# Redesigning a nanobody against a Bacteroidota pyrophosphokinase

The nanobody studied here covers a mixed surface of helices, strands and loops on 2-amino-4-hydroxy-6-hydroxymethyldihydropteridine pyrophosphokinase from Bacteroidota, where hydrophobic patches lie among charged side chains. All structures and outcomes are computed, and none has been checked by experiment.

Target: MKINQVYLGLGSNLGNRQENLNMARLQISQNVGSIIAQSAIYETAAWGLKEQNDFLNQVICVSTKLQPLEVLAAVLAVELAMGRKRDLKWGARLIDIDVLYYNNEIIQLPELVVPHPFIQERRFVLAPLAEIAGALLHPQLQLSNAQLLEVCADTSEVRKKQ

Starting nanobody: QVQLQESGGGLVQAGGSLRLSCAASGIILSLFDLAWYRQTPGKQRERIAIIDIGGDTDYVDSVKGRFTISRDDAKNTMYLQMNSLIPEDTAVYYCNLELRRSLDSRSFWGRGTQVTVSS

Folding the sequences together gives this model.
Amino acid sequence: MKINQVYLGLGSNLGNRQENLNMARLQISQNVGSIIAQSAIYETAAWGLKEQNDFLNQVICVSTKLQPLEVLAAVLAVELAMGRKRDLKWGARLIDIDVLYYNNEIIQLPELVVPHPFIQERRFVLAPLAEIAGALLHPQLQLSNAQLLEVCADTSEVRKKQ
Amino acid sequence: QVQLQESGGGLVQAGGSLRLSCAASGIILSLFDLAWYRQTPGKQRERIAIIDIGGDTDYVDSVKGRFTISRDDAKNTMYLQMNSLIPEDTAVYYCNLELRRSLDSRSFWGRGTQVTVSS
């Protein structure tokens, strides 16, 4: 059986953001696979809504036997199980989990695009990703995550937390 | 190639019922939130019913109690049961699949099916 390395981006800006990240990692370890690396937690400013808190973001690397669409299904199930804030409709989850990389594969399906198409455009993804996978080459862009972070046009302030 | 094919529309008398279907191919329906929209000429397309991947539903007030959205993920098909139809329900009905992600969203639309309710 083949073991796959998957990089997941975790984000939370609702409720107890730290506890949401903790619970998401627990659920991922139970339903997706063993967490073999995790970044520090990073904080970024909210995207323009007054009532939203700043985001906490983290990247983890997971060792799994799941195939790409099975990983997607499992992370969607984790998001659903953790729920959403009742006063925000259908898109306001306590946790968001994005598939960033699956091995060094390029996947172009209606359901899933890997590497995630916005990795190079989001500093809050690249900072934690470069921390734990700085040398990993993006298979389409042929740049490492450290190089992508260096040239990223997103100037949003991203702070490492402990 | 993703294809969403609506069926079950047509002409119906007021008080009657229709069942709309949307069959998907080239895409795994169970990974998406599903919705029905409708549009009358000159108006914006309106989402009238939604069902998430967990089966929770929501409806606009004008159709609550009369319309029921459902999904059959094993058949890769979604439905809209429309009861107690009134002339104001006359519209083109569209199925919609949405996968909402924090970094991007993926959305797919059917071509639409006409429903006409006569008095």
């Amino acid at each position: 059986m083949k073991i796959n390395q998957v990089y997941l981006g975790l984000g939370s800006n609702l409720g107890n953001r730290q506890e949401n990240l903790n619970m998401a990692r627990l659920q991922i370890s139970q339903n997706v696979g063993s967490i073999i690396a995790q970044s520090a937690i990073y904080e970024t400013a909210a995207w323009g809504l007054k009532e939203q808190n700043d985001f906490l973001n983290q990247v983890i690397c997971v060792s799994t036997k799941l195939q790409p669409l099975e990983v997607l299904a499992a992370v969607l199930a984790v998001e659903l199980a953790m729920g959403r804030k009742r006063d925000l409709k259908w898109g306001a989850r306590l946790i968001d989990i994005d598939v960033l990389y699956y091995n060094n594969e390029i996947i172009q399906l209606p359901e899933l695009v890997v590497p995630h198409p916005f990795i190079q455009e989001r500093r809050f993804v690249l900072a934690p990703l470069a921390e734990i996978a700085g040398a990993l080459l993006h298979p389409q862009l042929q740049l490492s995550n450290a190089q992508l972070l260096e040239v990223c046009a997103d100037t949003s302030e991203v702070r490492k937390k402990q | 190639q993703v294809q969403l094919q609506e069926s079950g529309g047509g002409l119906v008398q007021a008080g009657g019922s229709l069942r709309l279907s949307c069959a998907a191919s080239g895409i795994i329906l169970s990974l998406f939130d599903l919705a029905w929209y409708r549009q009358t000429p000159g108006k914006q397309r309106e989402r009238i019913a939604i069902i998430d991947i967990g089966g929770d539903t929501d409806y606009v007030d004008s159709v609550k109690g009369r319309f029921t959205i459902s999904r059959d993920d094993a058949k890769n098909t979604m439905y809209l049961q429309m009861n107690s139809l009134i002339p104001e329900d006359t519209a083109v009905y569209y199925c919609n699949l949405e996968l909402r992600r924090s970094l991007d969203s993926r959305s797919f639309w059917g071509r639409g099916t006409q429903v006409t309710v006569s008095s």

Numbering runs sequentially along each chain, without an antibody numbering scheme. Initially, CDR1 lies against the target's A73, L76, P110 and E111, while CDR2 meets its L76, L80, R84 and W90. CDR3 extends toward target D96, D98, H116 and F124.

Every change is in the nanobody. Each mutant is built from and compared with the incumbent, the best design so far.

## L31→G and R100→I

Predicted affinity decreases sharply with L31→G and R100→I. In CDR1, L31 rests against target A73, L76 and E111, a contact glycine has no side chain to make. In CDR3, R100 hydrogen-bonds through its backbone to target R93. The mutant cannot be placed reliably on the target, so the starting design stays.

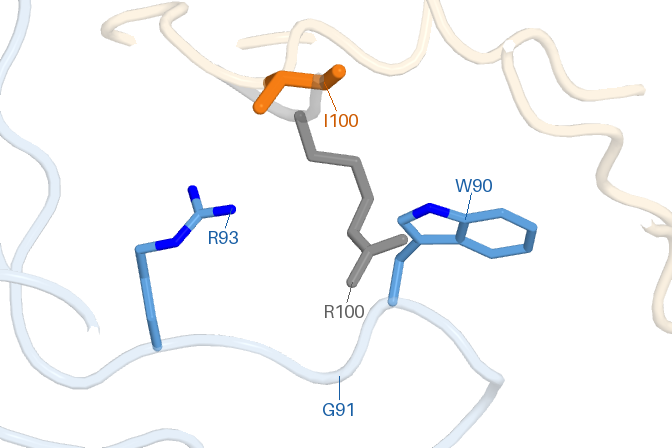
R100→I near target W90, G91 and R93, with the old side chain gray, the new one orange and target residues blue. Dashes in these pictures mark polar contacts in a single prediction; the description keeps to bonds found in a majority of the models.

## D33→G and I53→R

D33→G with I53→R is predicted to be highly damaging. D33 of CDR1 only grazes target R93, but I53 of CDR2 sits against target L76 and L80. No dependable pose emerges, perhaps because arginine brings a charge to that hydrophobic patch.

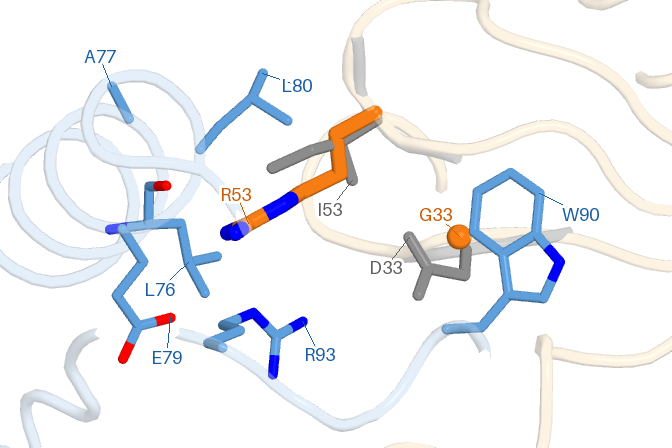
I53→R and D33→G, laid onto the earlier design's pose, near target L76, L80 and R93.

## R101→I and R106→I

The CDR3 changes R101→I and R106→I are predicted to be strongly deleterious. R101 forms a salt bridge with target D98 and hydrogen-bonds to the backbone of target I97, while R106 bonds to the backbone of target P110. Isoleucine side chains can do none of this, which may explain why the model finds no convincing complex.

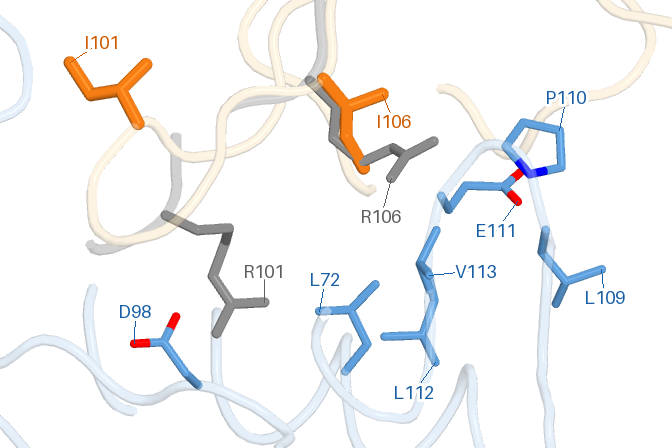
R101→I and R106→I near target D98, P110 and E111.

## L31→H, T57→G and F108→G

Combining L31→H, T57→G and F108→G greatly decreases predicted affinity. Histidine makes position 31 more polar beside the target helix. The glycines remove a glancing CDR2 contact with target W90 and the CDR3 ring that leans on target P110. Lost packing is a plausible cause, though the pose is too uncertain to confirm it.

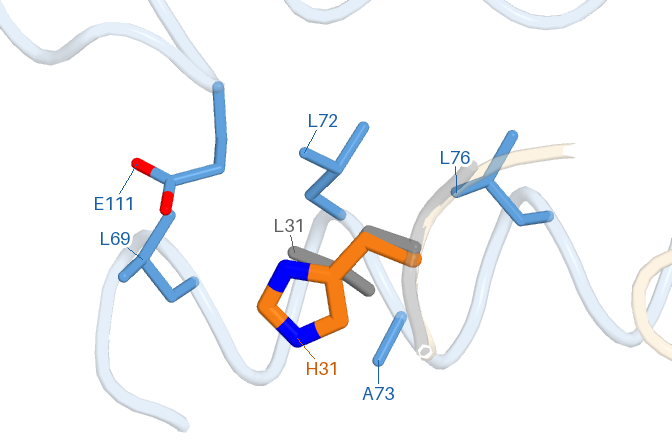
L31→H, laid onto the earlier design's pose, near target A73, L76 and E111.

## L99→V, R100→I and R101→H

Three adjacent CDR3 changes, L99→V, R100→I and R101→H, are predicted to be severely damaging. Valine has less reach toward target L76 than L99 does, and mostly uncharged histidine is a poor substitute in the salt bridge with target D98. With R100 also replaced and no trustworthy pose, the causes cannot be separated.

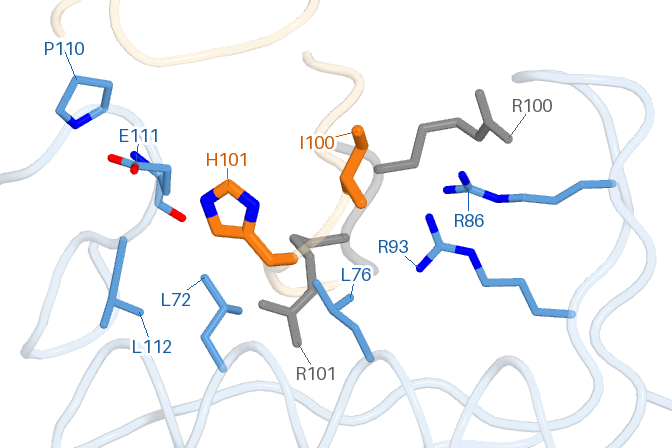
R101→H and R100→I near target L72, L76 and R93.

## D33→R and D104→N

Predicted affinity falls steeply for D33→R with D104→N. The first change reverses a charge near target R93, which could cause repulsion. The second neutralizes a CDR3 residue that hydrogen-bonds to target H116 and touches F118. The model settles on no clear binding mode.

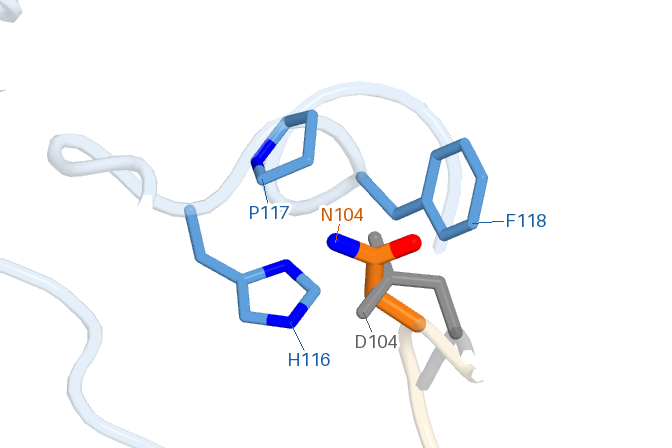
D104→N near target H116, P117 and F118.

## D52→N and D104→P

D52→N and D104→P together are predicted to be very deleterious. In CDR2, N52 still touches target W90 but loses the aspartate's salt bridge with target R84. P104 gives up the contacts with target H116 and F118, merely brushing V113 and P117. The nanobody shifts, and although its R101 gains a salt bridge with target D96, its L99 leaves target L76. The starting design remains the incumbent.

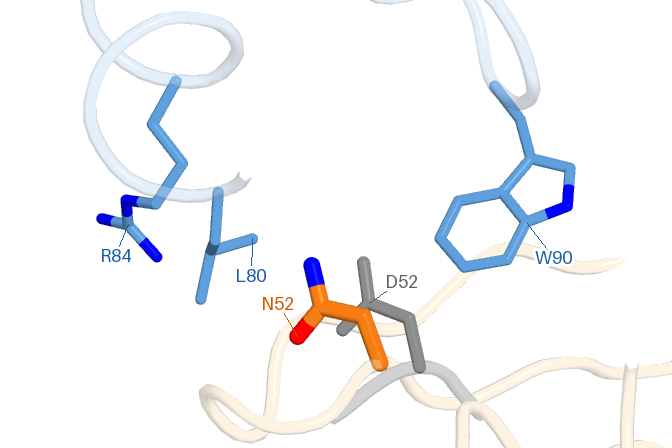
D52→N near target L80, R84 and W90.

## I27→L, D56→F and R101→N

Predicted affinity increases with I27→L, D56→F and R101→N. In CDR1, L27 keeps the contact with target P110 but loses E111. In CDR2, position 56 trades its salt bridge with target R84 and contact with W90 for packing against target R86, a pairing that suits an aromatic ring. N101 rests against target D98 without the former salt bridge.

Meanwhile, the nanobody's D33 forms a salt bridge with target R84, and both D33 and framework R47 meet target W90. This reorganization may offset the losses, although no single change can be credited. The mutant becomes the incumbent.

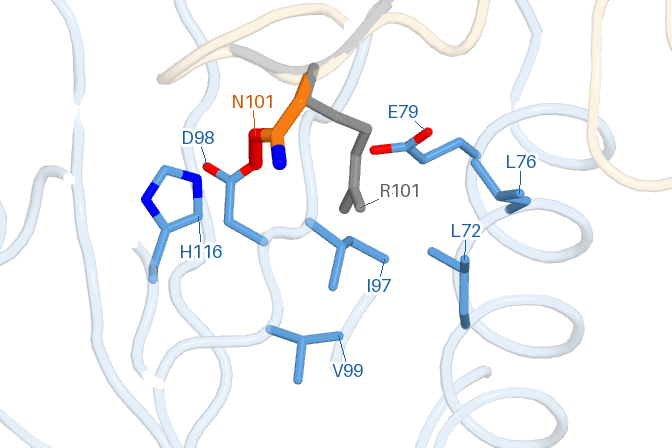
R101→N near target I97, D98 and H116.

## I28→K and D52→M

A large decrease in predicted affinity follows I28→K and D52→M. I28 of CDR1 hydrogen-bonds to target E111 through its backbone, which lysine could in principle also do. D52 now pairs with target R84 and R86, and methionine has no charge to offer them. That loss may matter more, but no reliable pose is available to check.

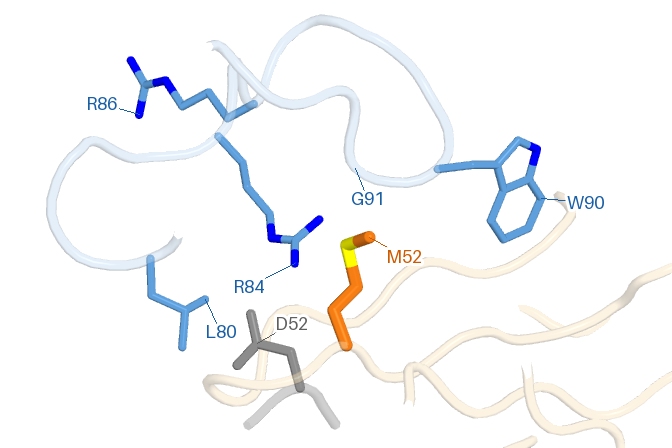
D52→M near target R84, R86 and W90.

## I50→F, L103→Y and R106→V

The set I50→F, L103→Y and R106→V is predicted to be highly damaging. In CDR2, F50 retains target W90 but loses L88. In CDR3, L103 fits among target D98, H116, F124 and V125, whereas Y103 meets F55 and F124. V106 loses the hydrogen bond to target P110. The whole pose moves, possibly because tyrosine is too bulky for the leucine's pocket.

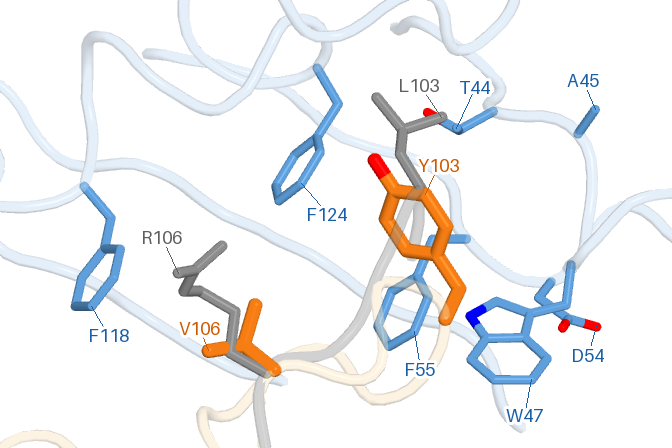
L103→Y and R106→V, with the old binder laid onto the new pose, near target F55, F118 and F124.

## Y59→I, R100→S and F108→W

Y59→I, R100→S and F108→W decrease predicted affinity. Position 59 in CDR2 loses a faint contact with target L88, while W108 still rests on target P110. Serine at 100 escapes the like charges of target R84 and R93 and adds a hydrogen bond to R93, but gives up the arginine's packing and hydrogen bond with target W90. Nanobody I53 also loses target L80, and L103 loses target V125. The lost contacts appear to outweigh the relief from repulsion.

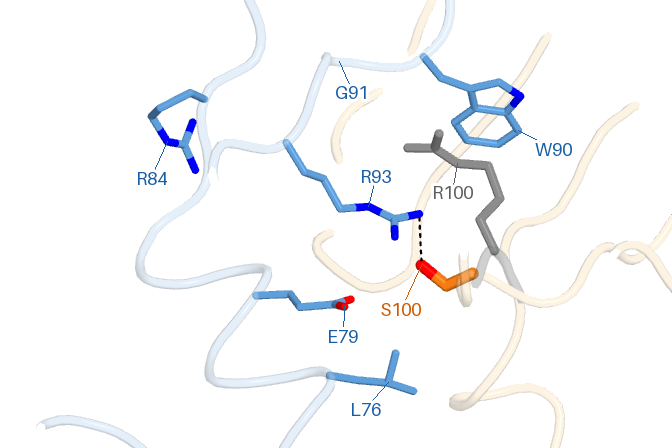
R100→S near target R84, W90 and R93.

## N101→T and S102→R

The CDR3 pair N101→T and S102→R is predicted to be beneficial. T101 hydrogen-bonds to target D98, which the asparagine only touched. R102 gives up the serine's bonds to D98, but keeps target D96 and reaches further, packing against target F55 and F124 and hydrogen-bonding to N57. A long cationic side chain plausibly suits this aromatic and acidic site. Both changes pass into the new incumbent, with their separate contributions unresolved.

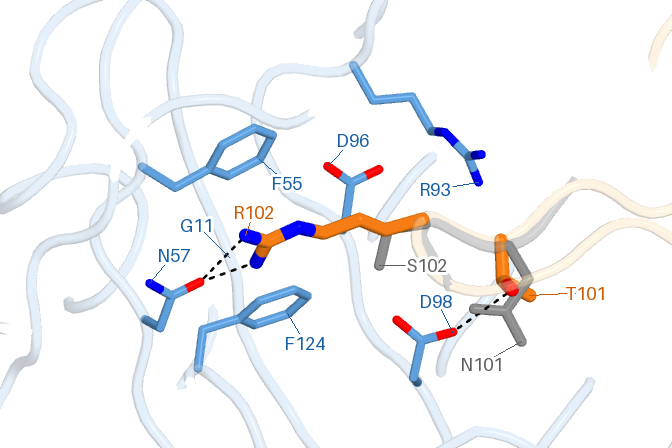
S102→R and N101→T near target F55, N57, D96, D98 and F124.

## D33→Y, L34→P and R102→F

Predicted affinity drops markedly with D33→Y, L34→P and R102→F. Y33 keeps target W90 but forfeits the salt bridge with R84, and the adjacent proline may distort CDR1. F102 touches the same target F55, D96 and F124 as arginine, yet cannot hydrogen-bond to N57. Nanobody L31 also loses target L76, and R47 and I50 lose target L88. Preserving some packing seems insufficient here.

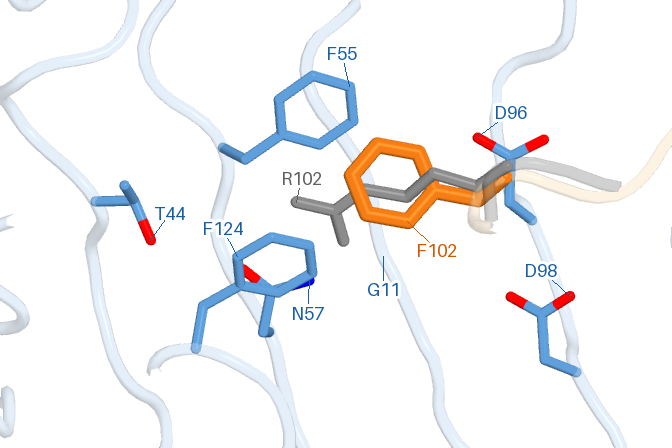
R102→F near target F55, N57, D96 and F124.

## I28→T, D52→L and L103→I

Together, I28→T, D52→L and L103→I are predicted to be strongly deleterious. T28 adds a hydrogen bond to target E111, and I103 keeps the leucine's partners while also reaching target F118. L52, however, loses the salt bridge with target R86, and neighboring I53 loses target L76. Removing the charge at 52 is the likeliest cause, consistent with the asparagine and methionine mutants.

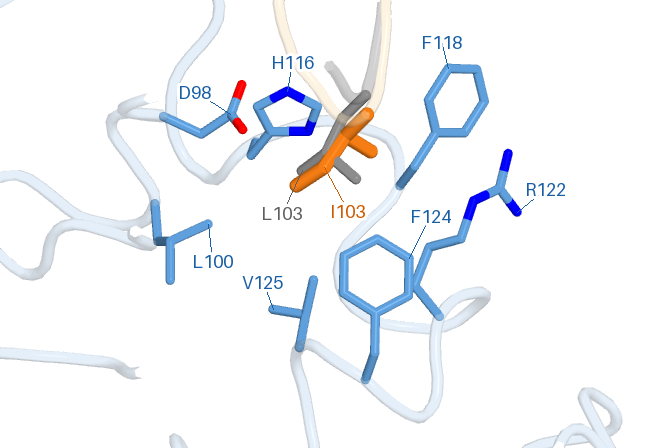
L103→I near target H116, F118, F124 and V125.

## L27→Y, L31→W and F108→T

L27→Y, L31→W and F108→T are predicted to be damaging. Y27 stays on target P110, but T108 makes no lasting contact. W31 spreads further along the target helix, adding L69 and L72. The pose shifts: nanobody D33 and D52 gain salt bridges with target R93, while I28 loses its backbone bond to target E111. The larger ring may gain its contacts by displacing the rest of the nanobody.

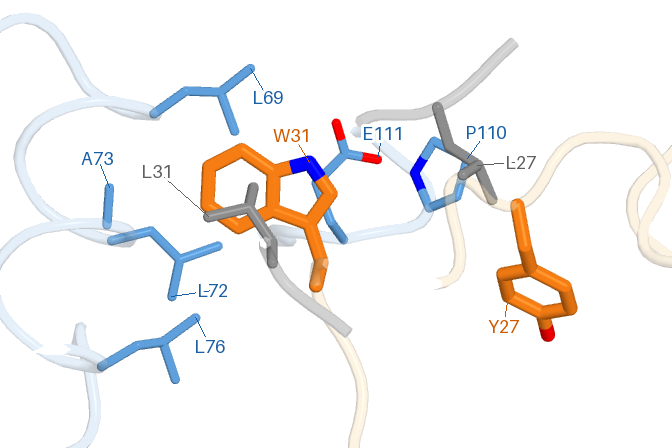
L31→W and L27→Y near target L69, L72, L76 and P110.

## I53→W and R100→I

With I53→W and R100→I, predicted affinity decreases. W53 adds target A77 to L76 and L80, but nanobody L31 loses L76, perhaps through crowding. I100 retains the packing on target W90 and the backbone bond to R93 while shedding the like charge. These contacts do not clearly explain the decline, and the incumbent stands.

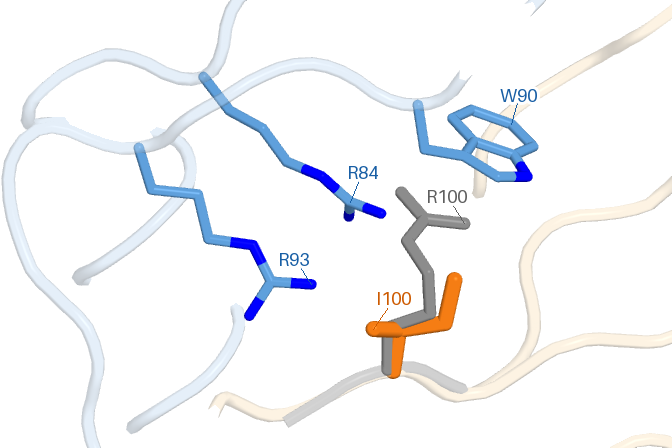
R100→I near target R84, W90 and R93.

## The resulting design

The best design overall carries I27→L, D56→F, R101→T (by way of asparagine) and S102→R. Its predicted affinity is far higher than that of the start, and its interface is modelled with confidence.

Final nanobody: QVQLQESGGGLVQAGGSLRLSCAASGLILSLFDLAWYRQTPGKQRERIAIIDIGGFTDYVDSVKGRFTISRDDAKNTMYLQMNSLIPEDTAVYYCNLELRTRLDSRSFWGRGTQVTVSS

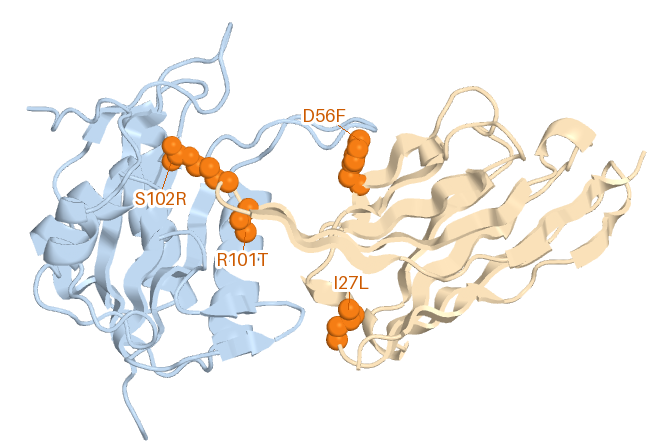
The final complex, with the target pale blue, the nanobody pale orange and side chains that differ from the start as orange spheres.

## What this target wants from a binder

Because every mutant combines changes, preferences at individual positions are inferences. In CDR3, the predictions favor a small polar residue at 101 facing target D98, arginine at 102 reaching target F55, N57 and D96, and leucine at 103 against target H116, F124 and V125. They also favor retaining R100 beside target W90, despite the nearby positive charges.

Around the target's R84–W90 loop, the predictions favor aspartates at nanobody positions 33 and 52 to pair with its arginines, and accommodate phenylalanine at 56 against target R86. On the helix bearing L76 and L80, they favor medium-sized aliphatic residues at nanobody positions 31, 53 and 99. Target P110 and E111 are served by the nanobody's L27, R106 and F108, and by the backbone of I28.

The predictions argue against removing the charge at 33 or 52, replacing D104, and placing large rings at 31, 53 or 103. Extra contacts at one position are of little predicted value when the rest of the interface loosens.